Engineer: A tryptophan sits in a strand at the site on our target, a lasso peptide biosynthesis PqqD family chaperone from Amycolatopsis halotolerans. The binder is an antibody Fv, numbered sequentially along each chain.

Target: MATANDCVRAEKRELTLALQLSDHVTMTSVDDSVVLLDERKGRYWQLNSTAAGILRELVAGSRPEDLRDRLAAASGADRDTVERDMRDFVRQLQSAGLISGR

Starting design: VH: QVQLQESGPGLVKPSETLSVTCTVSGGSSIGGFYYWGWIRQPPGKGLEWIGSIIGGRITFYNPSLKSRVTISVDTSKNQFSLKLSSVTAADTAVYYCARGGLDETGFGILIVLTYFDHWGQGTLVTVSS VL: DIQMTQSPSTLSASVGDSVTITCRASQSISSYLAWYQQKPGKAPKLLIYKASTLQSGVPSRFSGSGSGTEFTLTISSLQPDDFATYYCQQDDSYPYTFGQGTKLEIK

How does the antibody meet that tryptophan?

Analyst: It is target W45, and heavy-chain CDR-H3 runs alongside its strand, making backbone hydrogen bonds to target Y44, Q46 and N48. The loop also reaches the helix carrying target D85, F89 and Q92, while the light chain meets target K41, G42 and R43. All structures and binding effects here come from computation, not measurement.

Engineer: What does heavy-chain T105->S + I109->K + L110->P do in CDR-H3?

Analyst: It is predicted to be neutral, so the starting design stays. The serine loses threonine's hydrogen bonding to target Q92. The lysine leaves the hydrophobic patch around target W45, L47 and F89 for Q46, and proline, lacking an amide hydrogen, keeps only a backbone bond to Q46. New CDR-H1 and CDR-H2 contacts may compensate.

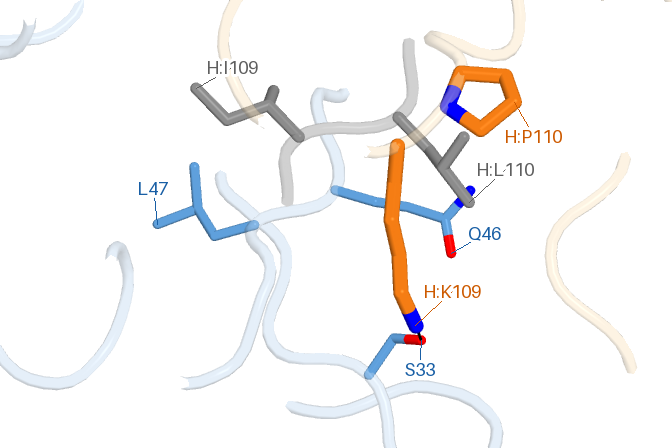
Heavy-chain I109->K + L110->P near target Q46 and L47, with the old binder overlaid on the new pose, old side chains gray, new ones orange and target residues blue. Dashes in these pictures mark polar contacts in a single prediction; the text goes by what most predictions agree on, which may be fewer bonds.

Engineer: And heavy-chain I54->L + F60->Y + G106->M?

Analyst: Neutral is the prediction, and nothing carries forward. In CDR-H2, the leucine still touches target Y44, and the tyrosine keeps target L37 and G42 but loses E39. The methionine reaches target D88, while the backbone bond to target N48 disappears. Gains and losses seem to cancel.

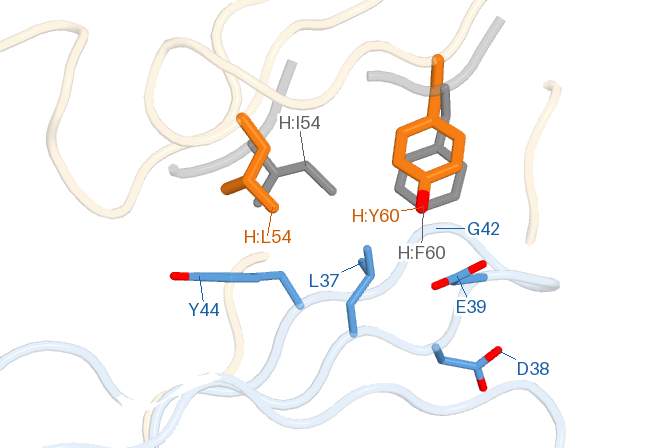
Heavy-chain F60->Y + I54->L beside target L37, E39, G42 and Y44.

Engineer: What about heavy-chain L110->I + I111->L + light-chain Y94->S?

Analyst: This mutant is predicted to be beneficial and becomes the working design. Heavy-chain I110 keeps the backbone pairing with target Q46 and now also rests against it; beta-branched residues generally suit strands. Heavy-chain L111 still meets target W45. In CDR-L3, serine gives up the ring's contacts but keeps the backbone bond to target K41. No substitution can be credited alone.

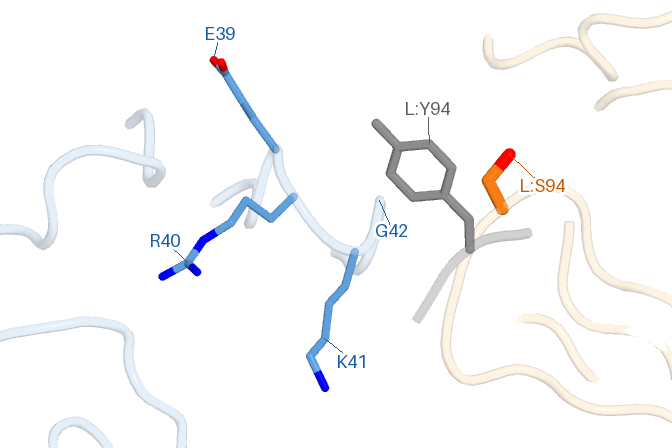
Light-chain Y94->S beside target K41 and G42.

Engineer: How does heavy-chain I54->V + F107->Y + light-chain Y32->T fare?

Analyst: It is predicted to be strongly beneficial, and all three substitutions enter the working design. Heavy-chain Y107 lies against target D85, D88, F89 and Q92 as phenylalanine did, and adds a hydrogen bond to D88. A ring with a hydroxyl plausibly suits this partly greasy, partly acidic surface. The valine keeps target Y44, and nearby heavy-chain S52 and I58 gain contacts. The light-chain threonine loses target R43.

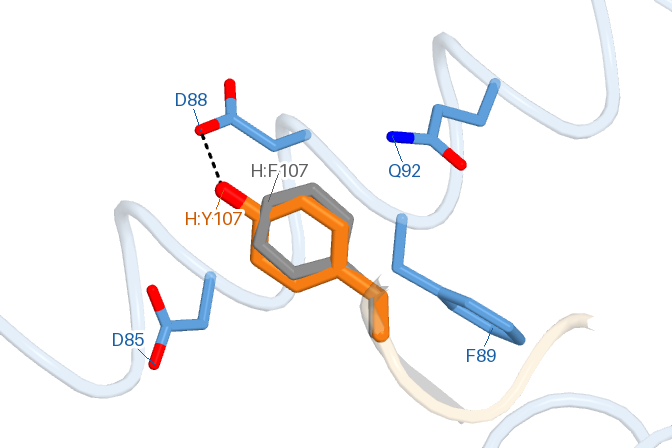
Heavy-chain F107->Y against target D85, D88, F89 and Q92.

Engineer: Suppose we take heavy-chain V54->I + Y107->W + light-chain Y96->R.

Analyst: The predicted effect is neutral, leaving the working design alone. Tryptophan loses the target D88 bond but keeps F89 and reaches target T50, A51 and I54, so another aromatic ring appears tolerable. The isoleucine still contacts target Y44. The arginine retains tyrosine's bond to the backbone of target G42, though not K41.

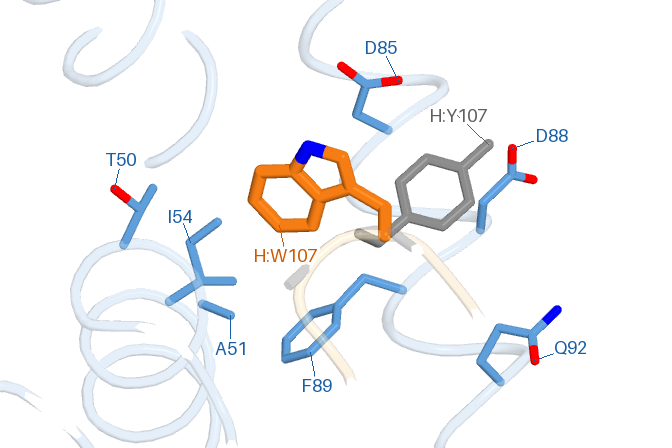
Heavy-chain Y107->W among target T50, A51, I54, D88 and F89.

Engineer: What happens with heavy-chain Y107->R + light-chain S93->M + Y96->V?

Analyst: That combination is predicted to be strongly deleterious and is dropped. Arginine forms salt bridges with target D85 and D88, and methionine leans on target K41. Valine, however, has no side-chain donor to replace the bonds to the target K41 and G42 backbone. Exposed salt bridges may repay too little for losing both tyrosines.

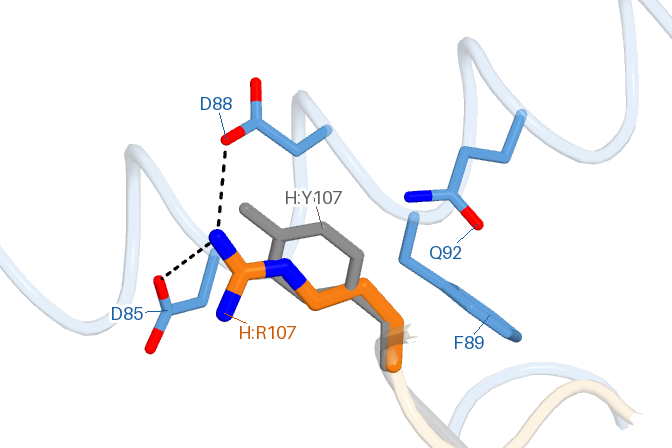
Heavy-chain Y107->R near target D85, D88 and F89.

Engineer: And heavy-chain Y35->A + S52->I + G108->F?

Analyst: Strongly deleterious, by prediction, so it is set aside. The phenylalanine keeps the backbone bond to target N48 and adds contacts with target A51, D85, F89 and Q92. But target Y44 loses the heavy-chain Y35 ring and the heavy-chain S52 hydrogen bond. Those losses could be responsible, as could strain from replacing a flexible glycine.

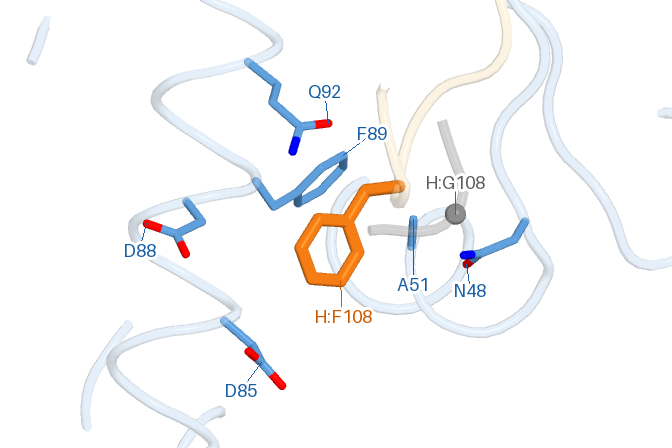
Heavy-chain G108->F among target N48, A51, F89 and Q92.

Engineer: What of heavy-chain I110->L + L111->V + light-chain S94->G?

Analyst: These are predicted to be strongly deleterious together, and none is kept. The backbone bonds to target Q46 and K41 survive. The shorter valine still meets target W45 but no longer reaches R43, and glycine may loosen CDR-L3. Such modest contact changes do not explain so large a drop.

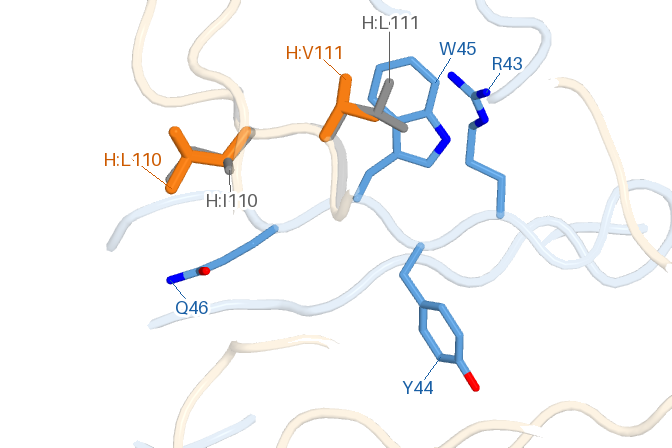
Heavy-chain I110->L + L111->V along target R43 to Q46.

Engineer: How about heavy-chain F60->S + T105->I + light-chain T32->Y?

Analyst: The prediction is beneficial, and this becomes the working design. The restored CDR-L1 tyrosine lies against target R43 and hydrogen bonds to it, while light-chain D92 gains a salt bridge to the same arginine. That may outweigh the losses: serine gives up target L37, E39 and G42, and isoleucine drops the bond to target Q92. It also suggests that the earlier gain came despite removing this tyrosine.

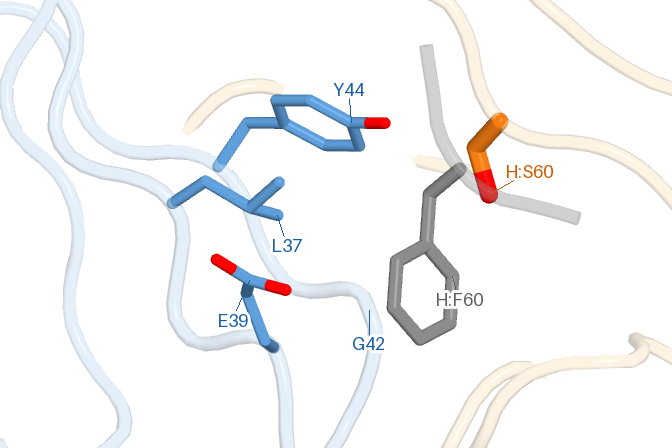
Heavy-chain F60->S near target L37, E39, G42 and Y44.

Engineer: What does heavy-chain V54->I + G55->Y + Y107->S give?

Analyst: A mutant predicted to be strongly deleterious, which is discarded. The new CDR-H2 tyrosine reaches target V30, V35 and Q46, although the isoleucine loses V35. Serine touches target F89 and bonds to Q92 but gives up D85 and D88. Since heavy-chain V54->I also appears in a neutral mutant, the missing ring or the replaced glycine is the likelier cause.

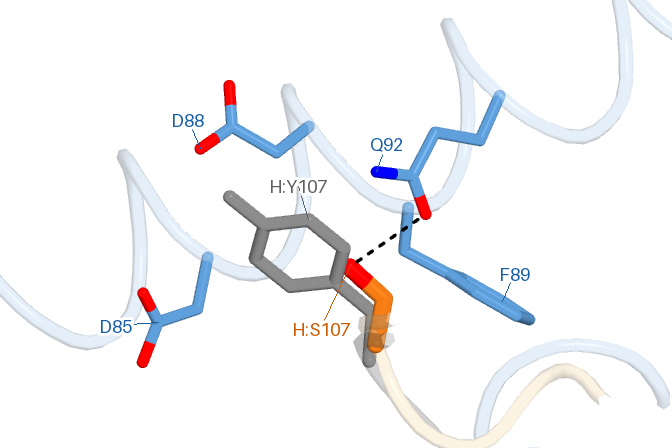
Heavy-chain Y107->S near target D85, D88, F89 and Q92.

Engineer: And heavy-chain Y107->K + G108->F + I109->V?

Analyst: This is predicted to be strongly deleterious, so the working design stands. Lysine trades tyrosine's broad contact for a salt bridge to target D85. Phenylalanine reaches target F89, but the backbone bond to N48 is gone. Valine keeps target W45, L47 and F89 yet falls short of Q92 and L93. The loop probably fits the helix less well.

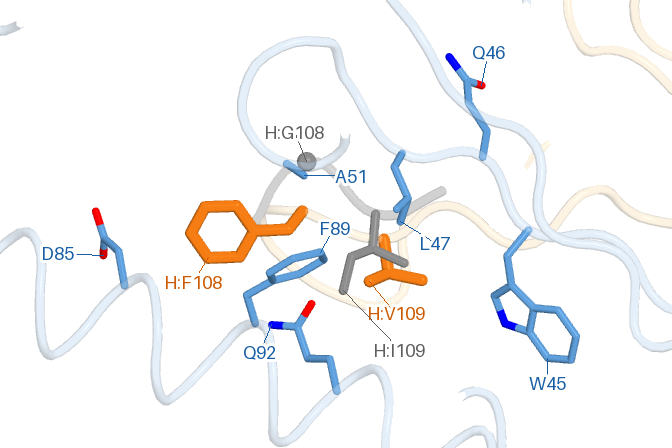
Heavy-chain I109->V + G108->F near target W45, L47, F89 and Q92.

Engineer: What about heavy-chain T114->I + light-chain D92->Y + Y96->D?

Analyst: It is predicted to be deleterious and is not adopted. Isoleucine gains contact with target R43, but light-chain Y92 merely rests against K41, without aspartate's salt bridges to K41 and R43. Light-chain D96 loses the bond to target G42. This basic stretch seems to prefer an acid placed where it can reach the charges.

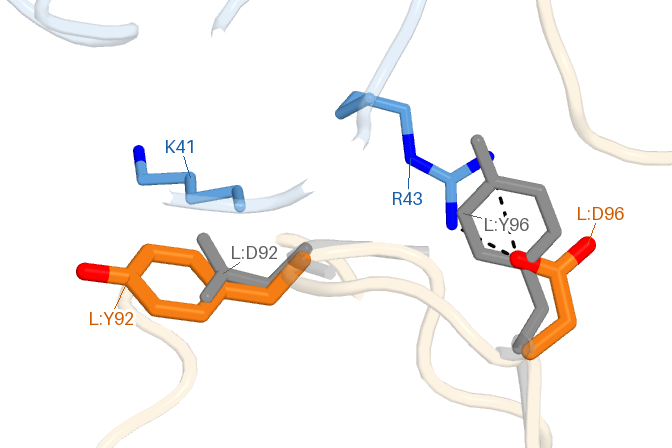
Light-chain D92->Y + Y96->D near target K41 and R43, with the old binder overlaid on the new pose.

Engineer: How does heavy-chain F33->H + R57->P + light-chain D92->E compare?

Analyst: Its predicted effect is deleterious, and the working design is unchanged. Glutamate preserves the salt bridges to target K41 and R43, and histidine adds a hydrogen bond to target Q46. Proline loses arginine's bond to the target S29 backbone and may distort CDR-H2, making it the clearest suspect, though not an isolated one.

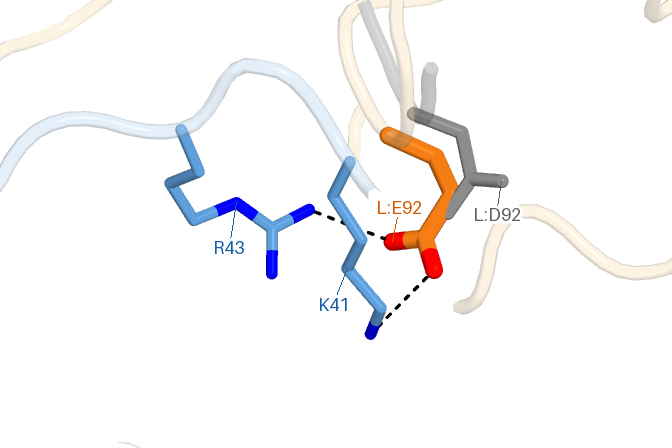
Light-chain D92->E beside target K41 and R43.

Engineer: And heavy-chain Y107->E + I110->A + L111->I?

Analyst: Strongly deleterious is the prediction, so it is passed over. Glutamate loses the ring's contacts and puts negative charge near target D85, which likely repels it. Alanine keeps the backbone pairing with target Q46. Isoleucine holds target W45 but loses R43, as valine did there.

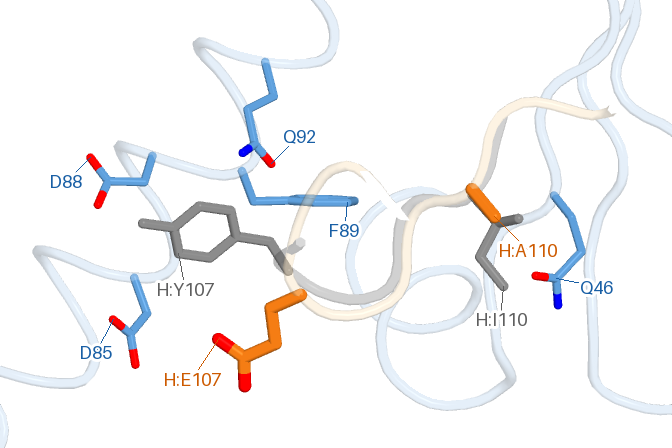
Heavy-chain Y107->E + I110->A near target Q46, D85 and D88.

Engineer: What follows from heavy-chain R57->G + I109->K + L111->I?

Analyst: The mutant is predicted to be strongly deleterious and is not kept. Its placement is too uncertain to describe new contacts. It replaces the arginine that bonds to target S29 and the leucine spanning target R43 and W45, and puts a charge at the position facing target L47, F89 and L93. That lysine also occurs in a neutral mutant, so it cannot simply take the blame.

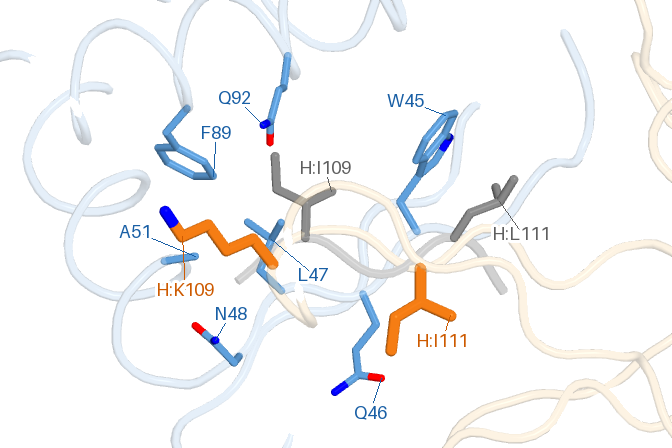
Heavy-chain I109->K + L111->I near target W45, L47 and F89, in an uncertain pose.

Engineer: Which design comes out best overall?

Analyst: The one carrying heavy-chain I54->V + F60->S + T105->I + F107->Y + L110->I + I111->L + light-chain Y94->S. It is predicted to be strongly beneficial relative to the start, with a confidently modelled interface.

Final design: VH: QVQLQESGPGLVKPSETLSVTCTVSGGSSIGGFYYWGWIRQPPGKGLEWIGSIVGGRITSYNPSLKSRVTISVDTSKNQFSLKLSSVTAADTAVYYCARGGLDEIGYGIILVLTYFDHWGQGTLVTVSS VL: DIQMTQSPSTLSASVGDSVTITCRASQSISSYLAWYQQKPGKAPKLLIYKASTLQSGVPSRFSGSGSGTEFTLTISSLQPDDFATYYCQQDDSSPYTFGQGTKLEIK

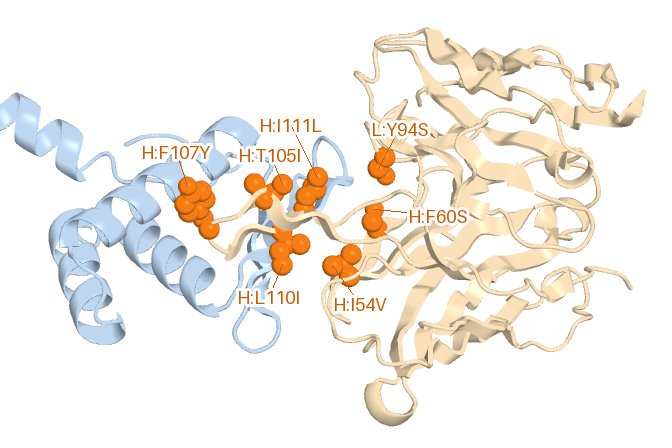
The final complex, with the target pale blue, the binder pale orange and side chains that differ from the start as orange spheres.

Engineer: What does this target want from a binder?

Analyst: With the caution that substitutions always come in groups, the predictions favor a CDR-H3 whose backbone bonds to target Y44, Q46 and N48 through heavy-chain V112, I110 and G108. They favor hydrophobic heavy-chain I109 and L111 around target W45, and an aromatic ring at heavy-chain 107, preferably tyrosine, against target F89 and D88. Heavy-chain Y35, V54 and I58 enclose target Y44, while heavy-chain R57 bonds to target S29. Target K41 and R43 suit an acid at light-chain 92, with light-chain Y32 against R43 and a hydrogen-bond donor at light-chain 96 for target G42.

The predictions disfavor mutants with a small or charged residue at heavy-chain 107, phenylalanine at heavy-chain 108, or a beta-branched replacement for heavy-chain L111. Added contacts or salt bridges do not by themselves signal better predicted binding.